Target, the tRNA-binding domain of the phenylalanine--tRNA ligase beta subunit from Bordetella parapertussis: APPFTGVVVARIVDIAPHPDADKLRVCQVDDGSGALLQIVCGAPNAAAGLTVPLARVGAELPGGMKIGVAKMRGVQSSGMLCSARELGLSQDHAGLLELPAALRPGTDIR

Starting design, an 85-residue minibinder: MLVTNGVELVDKGDKYVVRLNGKKVIIPKSQIKVKVEELSDDPNDFLWPIEFNDVEGLEEFDASEIMKIGYAIAKYTVRERRKRQ

Computed backbone of the complex, before any changes:
Amino acid sequence: APPFTGVVVARIVDIAPHPDADKLRVCQVDDGSGALLQIVCGAPNAAAGLTVPLARVGAELPGGMKIGVAKMRGVQSSGMLCSARELGLSQDHAGLLELPAALRPGTDIR
Amino acid sequence: MLVTNGVELVDKGDKYVVRLNGKKVIIPKSQIKVKVEELSDDPNDFLWPIEFNDVEGLEEFDASEIMKIGYAIAKYTVRERRKRQ
């Protein structure tokens, strides 16, 4: 069985500083659904154009965690962008797992 | 006390004391809003929208760690509700 569910290929379309948290950024993310999702992210490599794994609301990650909606210092995050460690693929958590740019948003990462 | 996904959560009545990845934060309950909606008899089947409002020390955690902390608070909330039934 896969170690996680609800994780898809996504693309960061826009990124801005979080208004009240210096270490966080606010991303607008295309998950292939036809609408952008707002995701708060603290990863140093987050950048517009980057293809990354997105855990949608309702996703289950290794260890049994279910992804929810959180508001972080006034900014809502509707999902989570993932590092390799968060997906159970390695211990690397220095930043988001970078996926090949040719992958289409919405593709299941399993 | 609850331990989940590496988060240690202690309920001190008016606040939570949280430890994760060698870091500690104290979260007054007045500075969070969590709306836990249980969806079935499965204690892990719930929605948990959460809002953190100006929590001192939370800035030392990245977004994924904050998500883990929120989940831990929600899971604890479900557990405590079920004890009262």

The site centres on target residues Gly63 to Arg73. The binder's sixth strand runs alongside them, with its Ile50 and Phe52 making backbone hydrogen bonds to the target's Val69 to Lys71 stretch. The binder's first helix covers a largely nonpolar surface formed by target Val40, Cys41, Met65, Ala70, Met72 and Met80. Binder loops add salt bridges to target Lys23, Lys66 and Arg73. All structures here are generated by a model, and all effects on binding are predicted from them, not measured.

## Mutant 1

The edit p.Asn44Glu puts a negative charge in a binder loop, where the asparagine only grazes target Lys66. The mutant is a poorer predicted binder than the starting design. It has no reliable placement on the target, so there are no contacts to explain why an acid near a lysine fails to help.

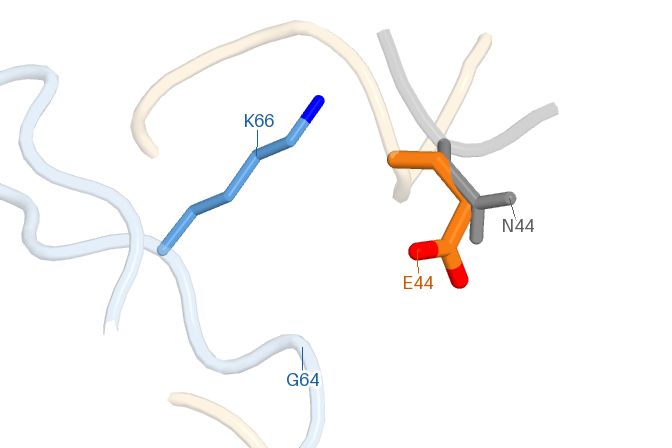
The p.Asn44Glu edit, with the old side chain in gray, the new one in orange, and target Gly64 and Lys66 in blue. Only one of the repeated predictions is pictured each time, with dashes for its possible hydrogen bonds; the text follows the consensus of the predictions, so the two can differ.

## Mutant 2

In the binder helix, p.Ala63Ser adds a hydroxyl to a small residue nestled against target Val40, Cys41 and Met72. Predicted binding is about the same, and the edit is not kept. Serine retains those contacts and hydrogen bonds to the backbone of target Val40 and Gly42. The new bonds may only repay the cost of taking a hydroxyl out of water.

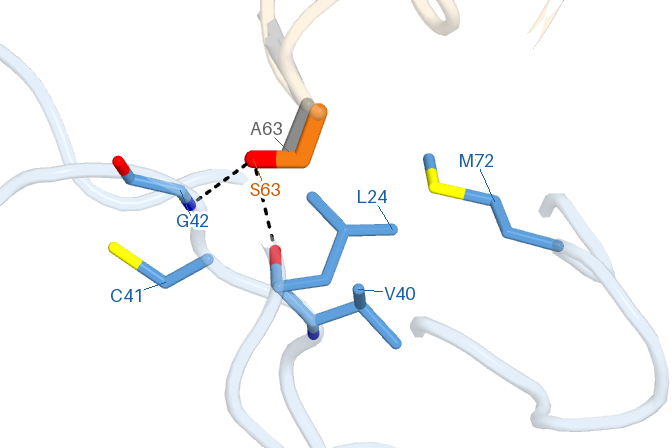
The p.Ala63Ser edit among target Leu24, Val40, Cys41, Gly42 and Met72.

## Mutant 3

Two helix residues change in p.Ser64Lys/p.Tyr71Met. Binder Ser64 touches target Met80 and hydrogen bonds to target Glu86, while binder Tyr71 lies against target Met65 and Lys66 and bonds to the backbone of target Gly64. The result is a poorer predicted binder. Its position on the target is uncertain. Both hydroxyls are gone, and either loss could be responsible.

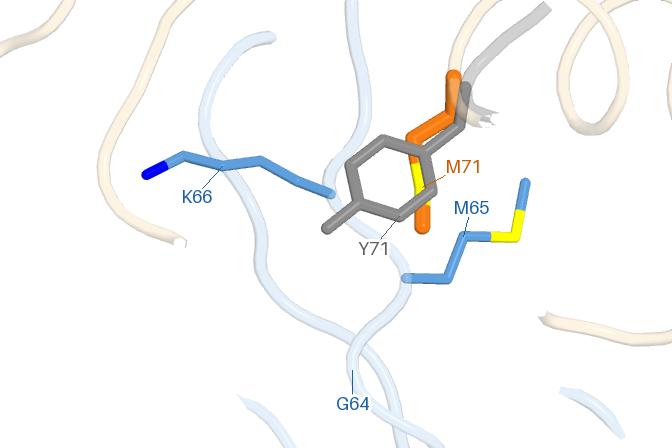
The p.Tyr71Met edit beside target Gly64, Met65 and Lys66.

## Mutant 4

The pair p.Ala63Ser/p.Gly70Ala revisits the alanine facing target Val40, Cys41 and Met72, and adds a methyl to a helix glycine with no lasting target contact. This is a poorer predicted binder than the start, and no dependable complex emerges. Since the serine alone is neutral, suspicion falls on binder Ala70 or the combination, perhaps for lack of room.

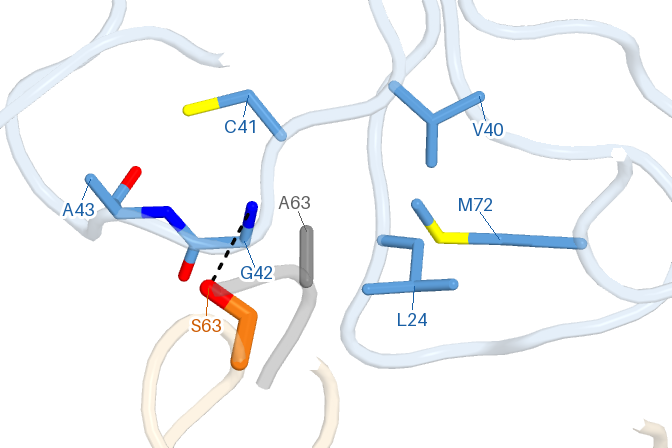
The p.Ala63Ser edit with target Leu24, Val40 to Ala43, and Met72.

## Mutant 5

On the binder's pairing strand, p.Phe46Leu/p.Glu51Asp shrinks a phenylalanine that brushes target Lys66 and a glutamate that rests against target Lys71. Together they make a poorer predicted binder. The model cannot place it with confidence. Aspartate generally suits strands poorly, but losing the aromatic ring could also unsettle the binder's fold.

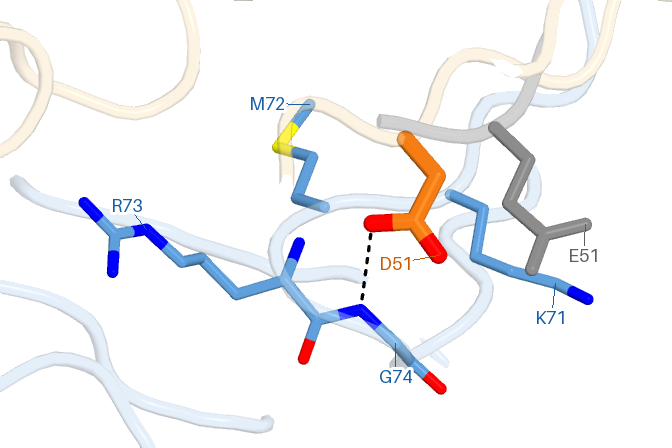
The p.Glu51Asp edit near target Lys71, Met72, Arg73 and Gly74.

## Mutant 6

With p.Val55Asp/p.Tyr71Leu, the binder changes a loop valine in faint contact with target Arg73, and the tyrosine that meets target Gly64, Met65 and Lys66. The mutant comes out a poorer predicted binder, with no trustworthy bound structure. Leucine cannot supply the tyrosine's hydrogen bond, a possible link with mutant 3, though neither mutant isolates that position.

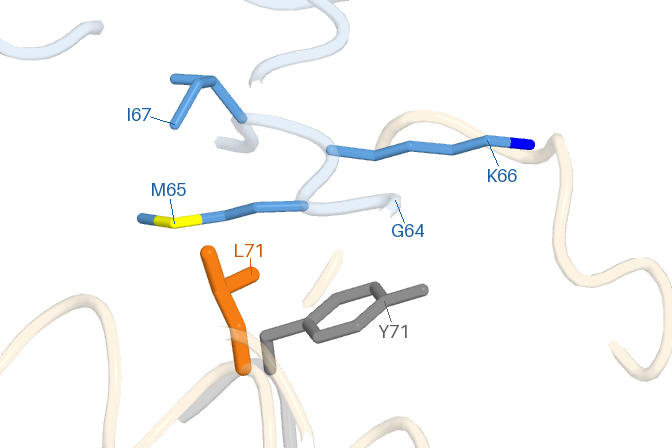
The p.Tyr71Leu edit alongside target Gly64 to Ile67.

## Mutant 7

Neighbouring strand residues change in p.Ile50Leu/p.Glu51Phe. Binder Ile50 pairs its backbone with target Val69 and Lys71 and touches target Ala70, and binder Glu51 leans on target Lys71. A poorer predicted binder results, and its contacts are unresolved. Losing the strand-favoring branch of isoleucine may matter, as may losing an acid beside the lysine.

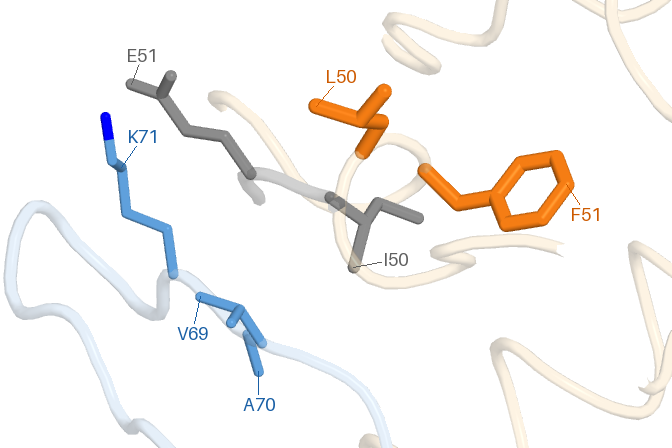
The p.Ile50Leu/p.Glu51Phe edits opposite target Val69, Ala70 and Lys71.

## Mutant 8

The edits are p.Asn5Val/p.Ala63Met. Binder Asn5, in a loop, bonds to the backbone of target Gly63 and touches target Met65, while binder Ala63 faces target Val40, Cys41 and Met72. This mutant is a poorer predicted binder, leaving the start as the best design so far. No clear binding mode appears. Valine lacks the hydrogen-bonding amide and methionine may overfill the alanine's space, so either could contribute.

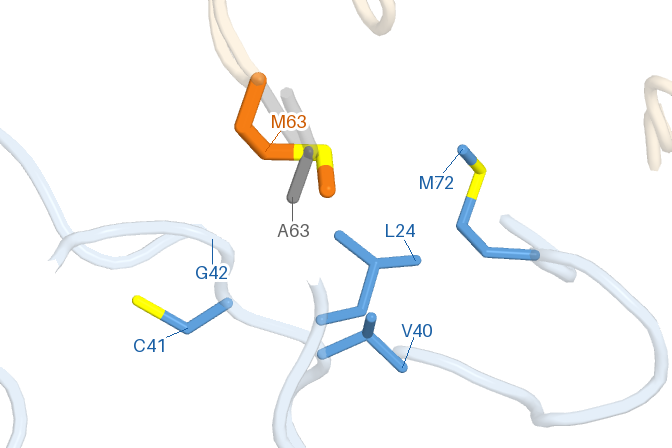
The p.Ala63Met edit among target Leu24, Val40, Cys41, Gly42 and Met72.

## Mutant 9

Within the binder's pairing strand, p.Pro49Phe replaces a proline that only just reaches target Val69. The mutant is a far better predicted binder and becomes the best design so far.

Phenylalanine now sits against target Val69, and the adjacent binder Trp48 gains a backbone-to-backbone hydrogen bond with that same valine. Binder Met67 picks up target Met65, while binder Asp45 loses its salt bridge to target Lys66. Proline's ring restricts the backbone and often distorts strands, so replacing it probably lets the two strands pair more fully. The added side-chain contact may help as well.

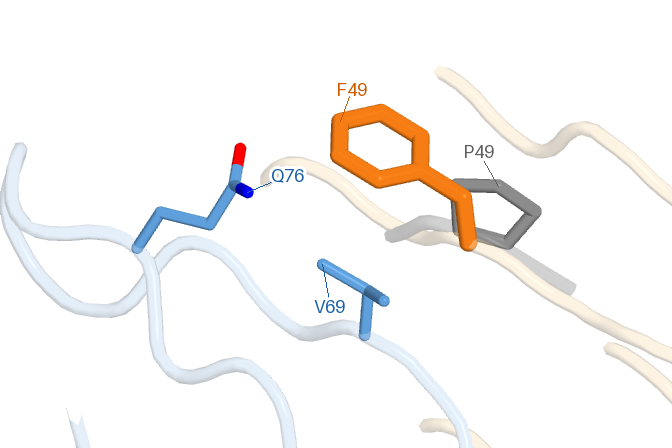
The p.Pro49Phe edit next to target Val69 and Gln76.

## Mutant 10

With binder Phe49 carried forward, p.Asp45Tyr/p.Phe49Trp enlarges both a loop aspartate that skims target Lys66 and the ring resting on target Val69. It is a poorer predicted binder than the best design so far. Tryptophan still meets target Val69 and tyrosine stays marginal to target Lys66, so the contacts do not explain the decline or single out either edit.

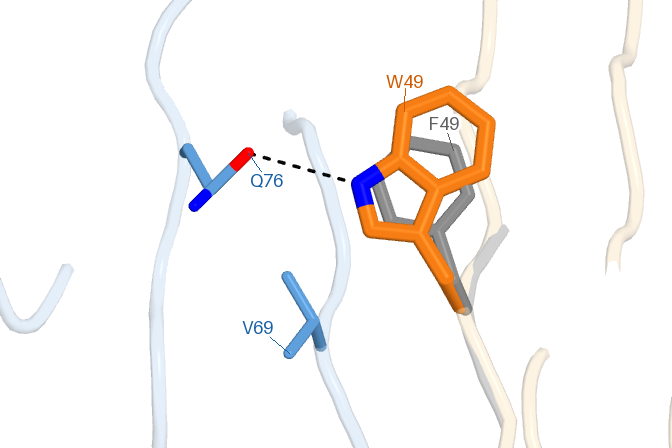
The p.Phe49Trp edit next to target Val69 and Gln76.

## Mutant 11

The edit p.Met67Ser shortens a binder helix residue lodged among target Met65, Ile67 and Met80. Serine makes for a poorer predicted binder. It scarcely reaches those residues, and binder Ala63 loses contact with target Met72, although binder Asp45 regains its salt bridge to target Lys66. This hydrophobic patch likely needs a long nonpolar side chain to cover it.

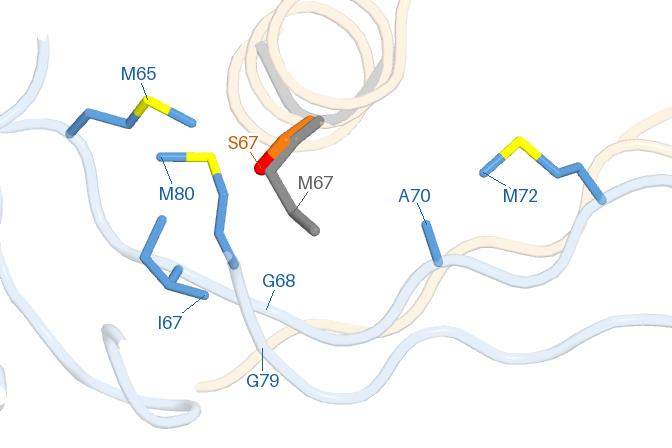
The p.Met67Ser edit with target residues including Met65, Ile67, Ala70, Met72 and Met80.

## Mutant 12

A charge reversal, p.Glu56Lys, falls on a binder loop residue that has no consistent contact with the target. The mutant is neither a better nor a poorer predicted binder, and is set aside. Lysine also stays clear of the target, which probably explains the indifference. The salt bridge from binder Asp45 to target Lys66 reappears without evident benefit.

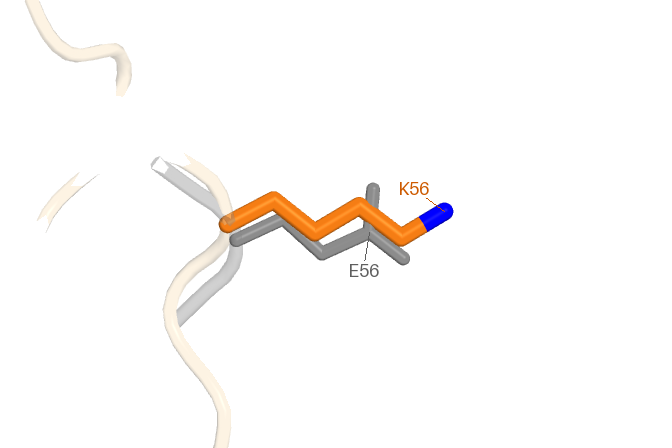
The p.Glu56Lys edit, with no target residue near enough to draw.

## Mutant 13

In p.Glu59Ala, the binder gives up a loop glutamate that forms a salt bridge with target Arg73 in the starting design but only brushes it in the best design so far. Predicted binding is essentially unchanged, and glutamate stays. Alanine lightly touches target Lys23 and Arg73, and binder Asp45 again pairs with target Lys66. The charge at binder position 59 seems to contribute little.

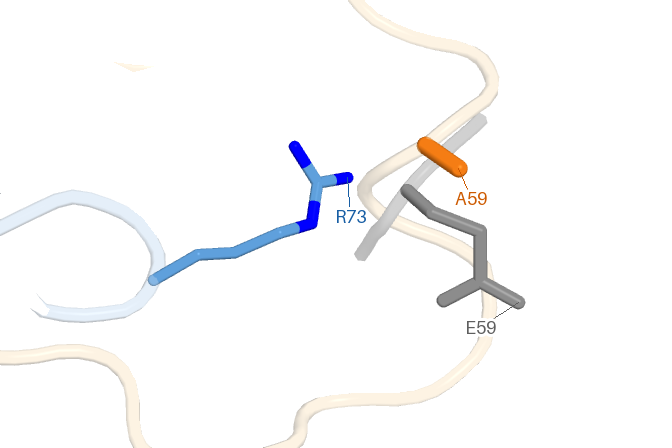
The p.Glu59Ala edit near target Arg73.

## Mutant 14

The single edit p.Tyr71Ile replaces the binder helix tyrosine that lies along target Met65 and Lys66 and hydrogen bonds to the backbone of target Gly64. This is a far poorer predicted binder.

Isoleucine still contacts target Met65 and Lys66 but cannot make the hydrogen bond. Binder Lys75 bonds to the target Gly64 backbone instead, without making up the loss. Tyrosine's value probably comes from combining a broad ring with a well-placed hydroxyl, which also fits mutants 3 and 6.

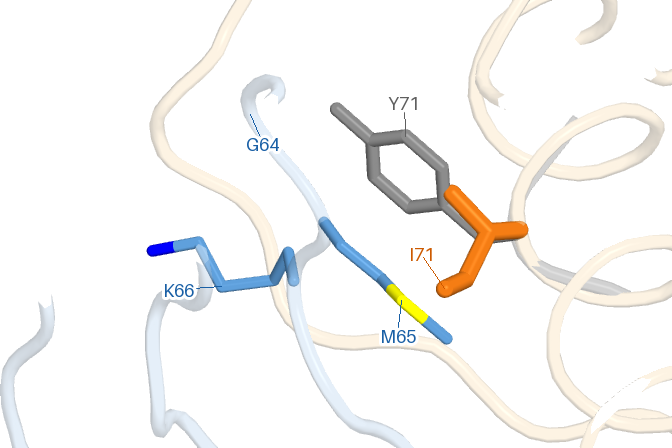
The p.Tyr71Ile edit beside target Gly64, Met65 and Lys66.

## Mutant 15

With p.Phe49Met, a flexible chain replaces the binder ring that rests on target Val69. The two designs are comparable predicted binders, so phenylalanine remains. Methionine keeps the contact with the valine, suggesting that the gain in mutant 9 does not depend on an aromatic ring.

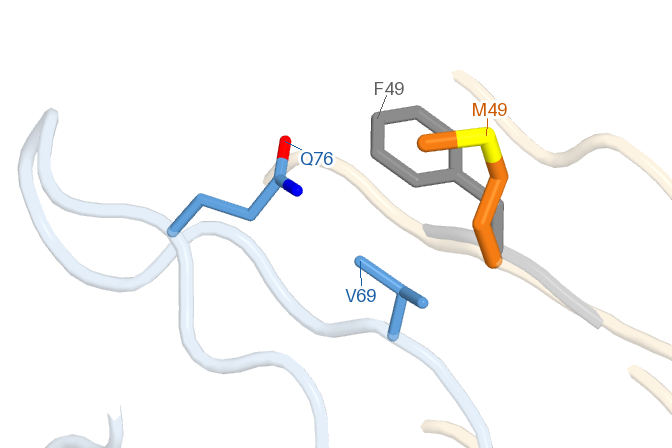
The p.Phe49Met edit next to target Val69 and Gln76.

## Mutant 16

The edit p.Phe49Tyr adds a hydroxyl to the same binder ring over target Val69. It makes no appreciable difference to predicted binding and is not adopted. Tyrosine also lies against the valine, and its hydroxyl appears to find no hydrogen-bond partner on the target.

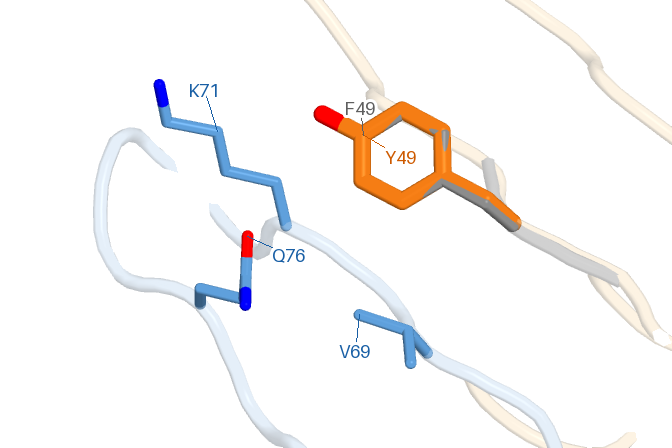
The p.Phe49Tyr edit with target Val69, Lys71 and Gln76.

## Mutant 17

On the binder's first strand, p.Val3Lys introduces a charge where the valine makes no regular target contact. As a predicted binder, the mutant is level with the best design so far, which stands. Lysine likewise stays off the interface, the likely reason for the lack of effect. Binder Asp45 once more bridges to target Lys66.

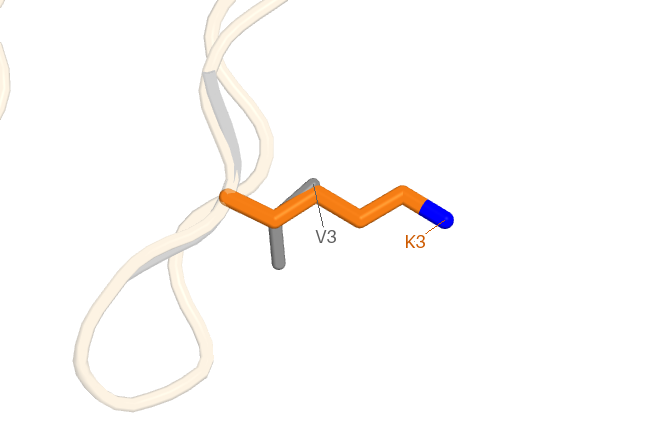
The p.Val3Lys edit, with no target residue within drawing distance.

## Mutant 18

The pair p.Glu8Ile/p.Glu56Pro removes two binder glutamates, one on the second strand and one in a loop, neither in sustained contact with the target. The mutant is a better predicted binder, and both edits are carried forward.

Neither new residue engages the target. The salt bridge from binder Asp45 to target Lys66 returns, but it also does so in mutants that gain nothing, so the contacts do not explain the improvement. Isoleucine may stabilize its strand, proline may stiffen its loop, or the reduced negative charge may help. Neither edit is tested alone.

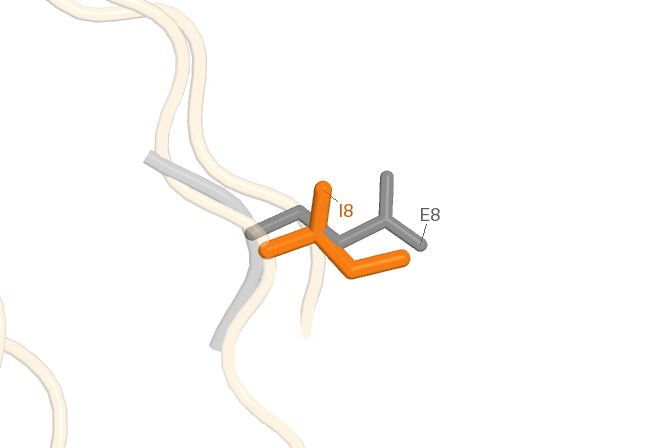
The p.Glu8Ile edit, with no target residue close enough to show.

## Mutant 19

The edit p.Phe49His puts a smaller, more polar ring in place of the binder phenylalanine, which now contacts both target Val69 and Lys71. The outcome is a similar predicted binder, and the edit is not kept. Histidine holds only the valine contact. That it does about as well suggests that being free of proline matters more here than hydrophobic bulk.

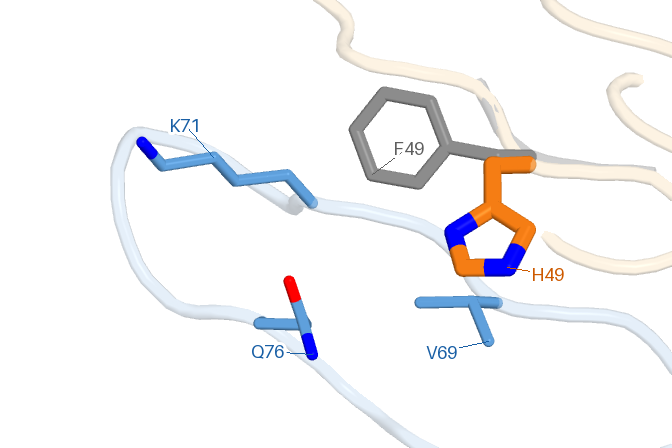
The p.Phe49His edit with target Val69, Lys71 and Gln76.

## Final design

The best design overall is mutant 18, which carries p.Glu8Ile/p.Pro49Phe/p.Glu56Pro. It is a far better predicted binder than the start, and its interface is modelled with confidence.

Final sequence: MLVTNGVILVDKGDKYVVRLNGKKVIIPKSQIKVKVEELSDDPNDFLWFIEFNDVPGLEEFDASEIMKIGYAIAKYTVRERRKRQ

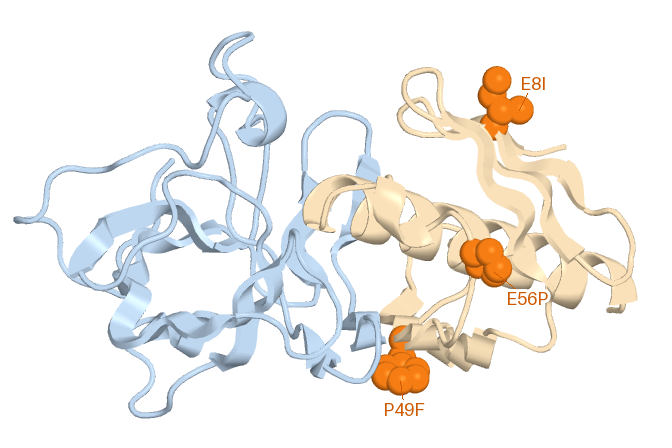
The whole final complex, with the target in pale blue, the binder in pale orange and the side chains that differ from the start as orange spheres.

## What this target wants

The predictions favor an uninterrupted binder strand from Trp48 to Phe52, paired through its backbone with target Val69 and Lys71. Binder position 49 should avoid proline and offer a side chain that reaches target Val69. Phenylalanine, methionine, tyrosine and histidine serve about equally. Binder Ile50 and Glu51 are safest retained, though the evidence comes only from double edits.

On the binder helix, the predictions favor tyrosine at position 71, lying along target Met65 and Lys66 and bonding to the backbone of target Gly64. They also favor a long nonpolar residue such as methionine at binder position 67, covering target Met65, Ile67 and Met80. An aliphatic replacement at the first and a short polar one at the second are changes to avoid. Binder position 63 accepts a small residue, alanine or serine, and binder Gly70 is probably best left alone.

The peripheral salt bridges to target Lys66 and Arg73 appear to matter little to predicted binding. Edits away from the interface can help, as binder Ile8 and Pro56 do together, possibly by steadying the fold that presents the strand and helix.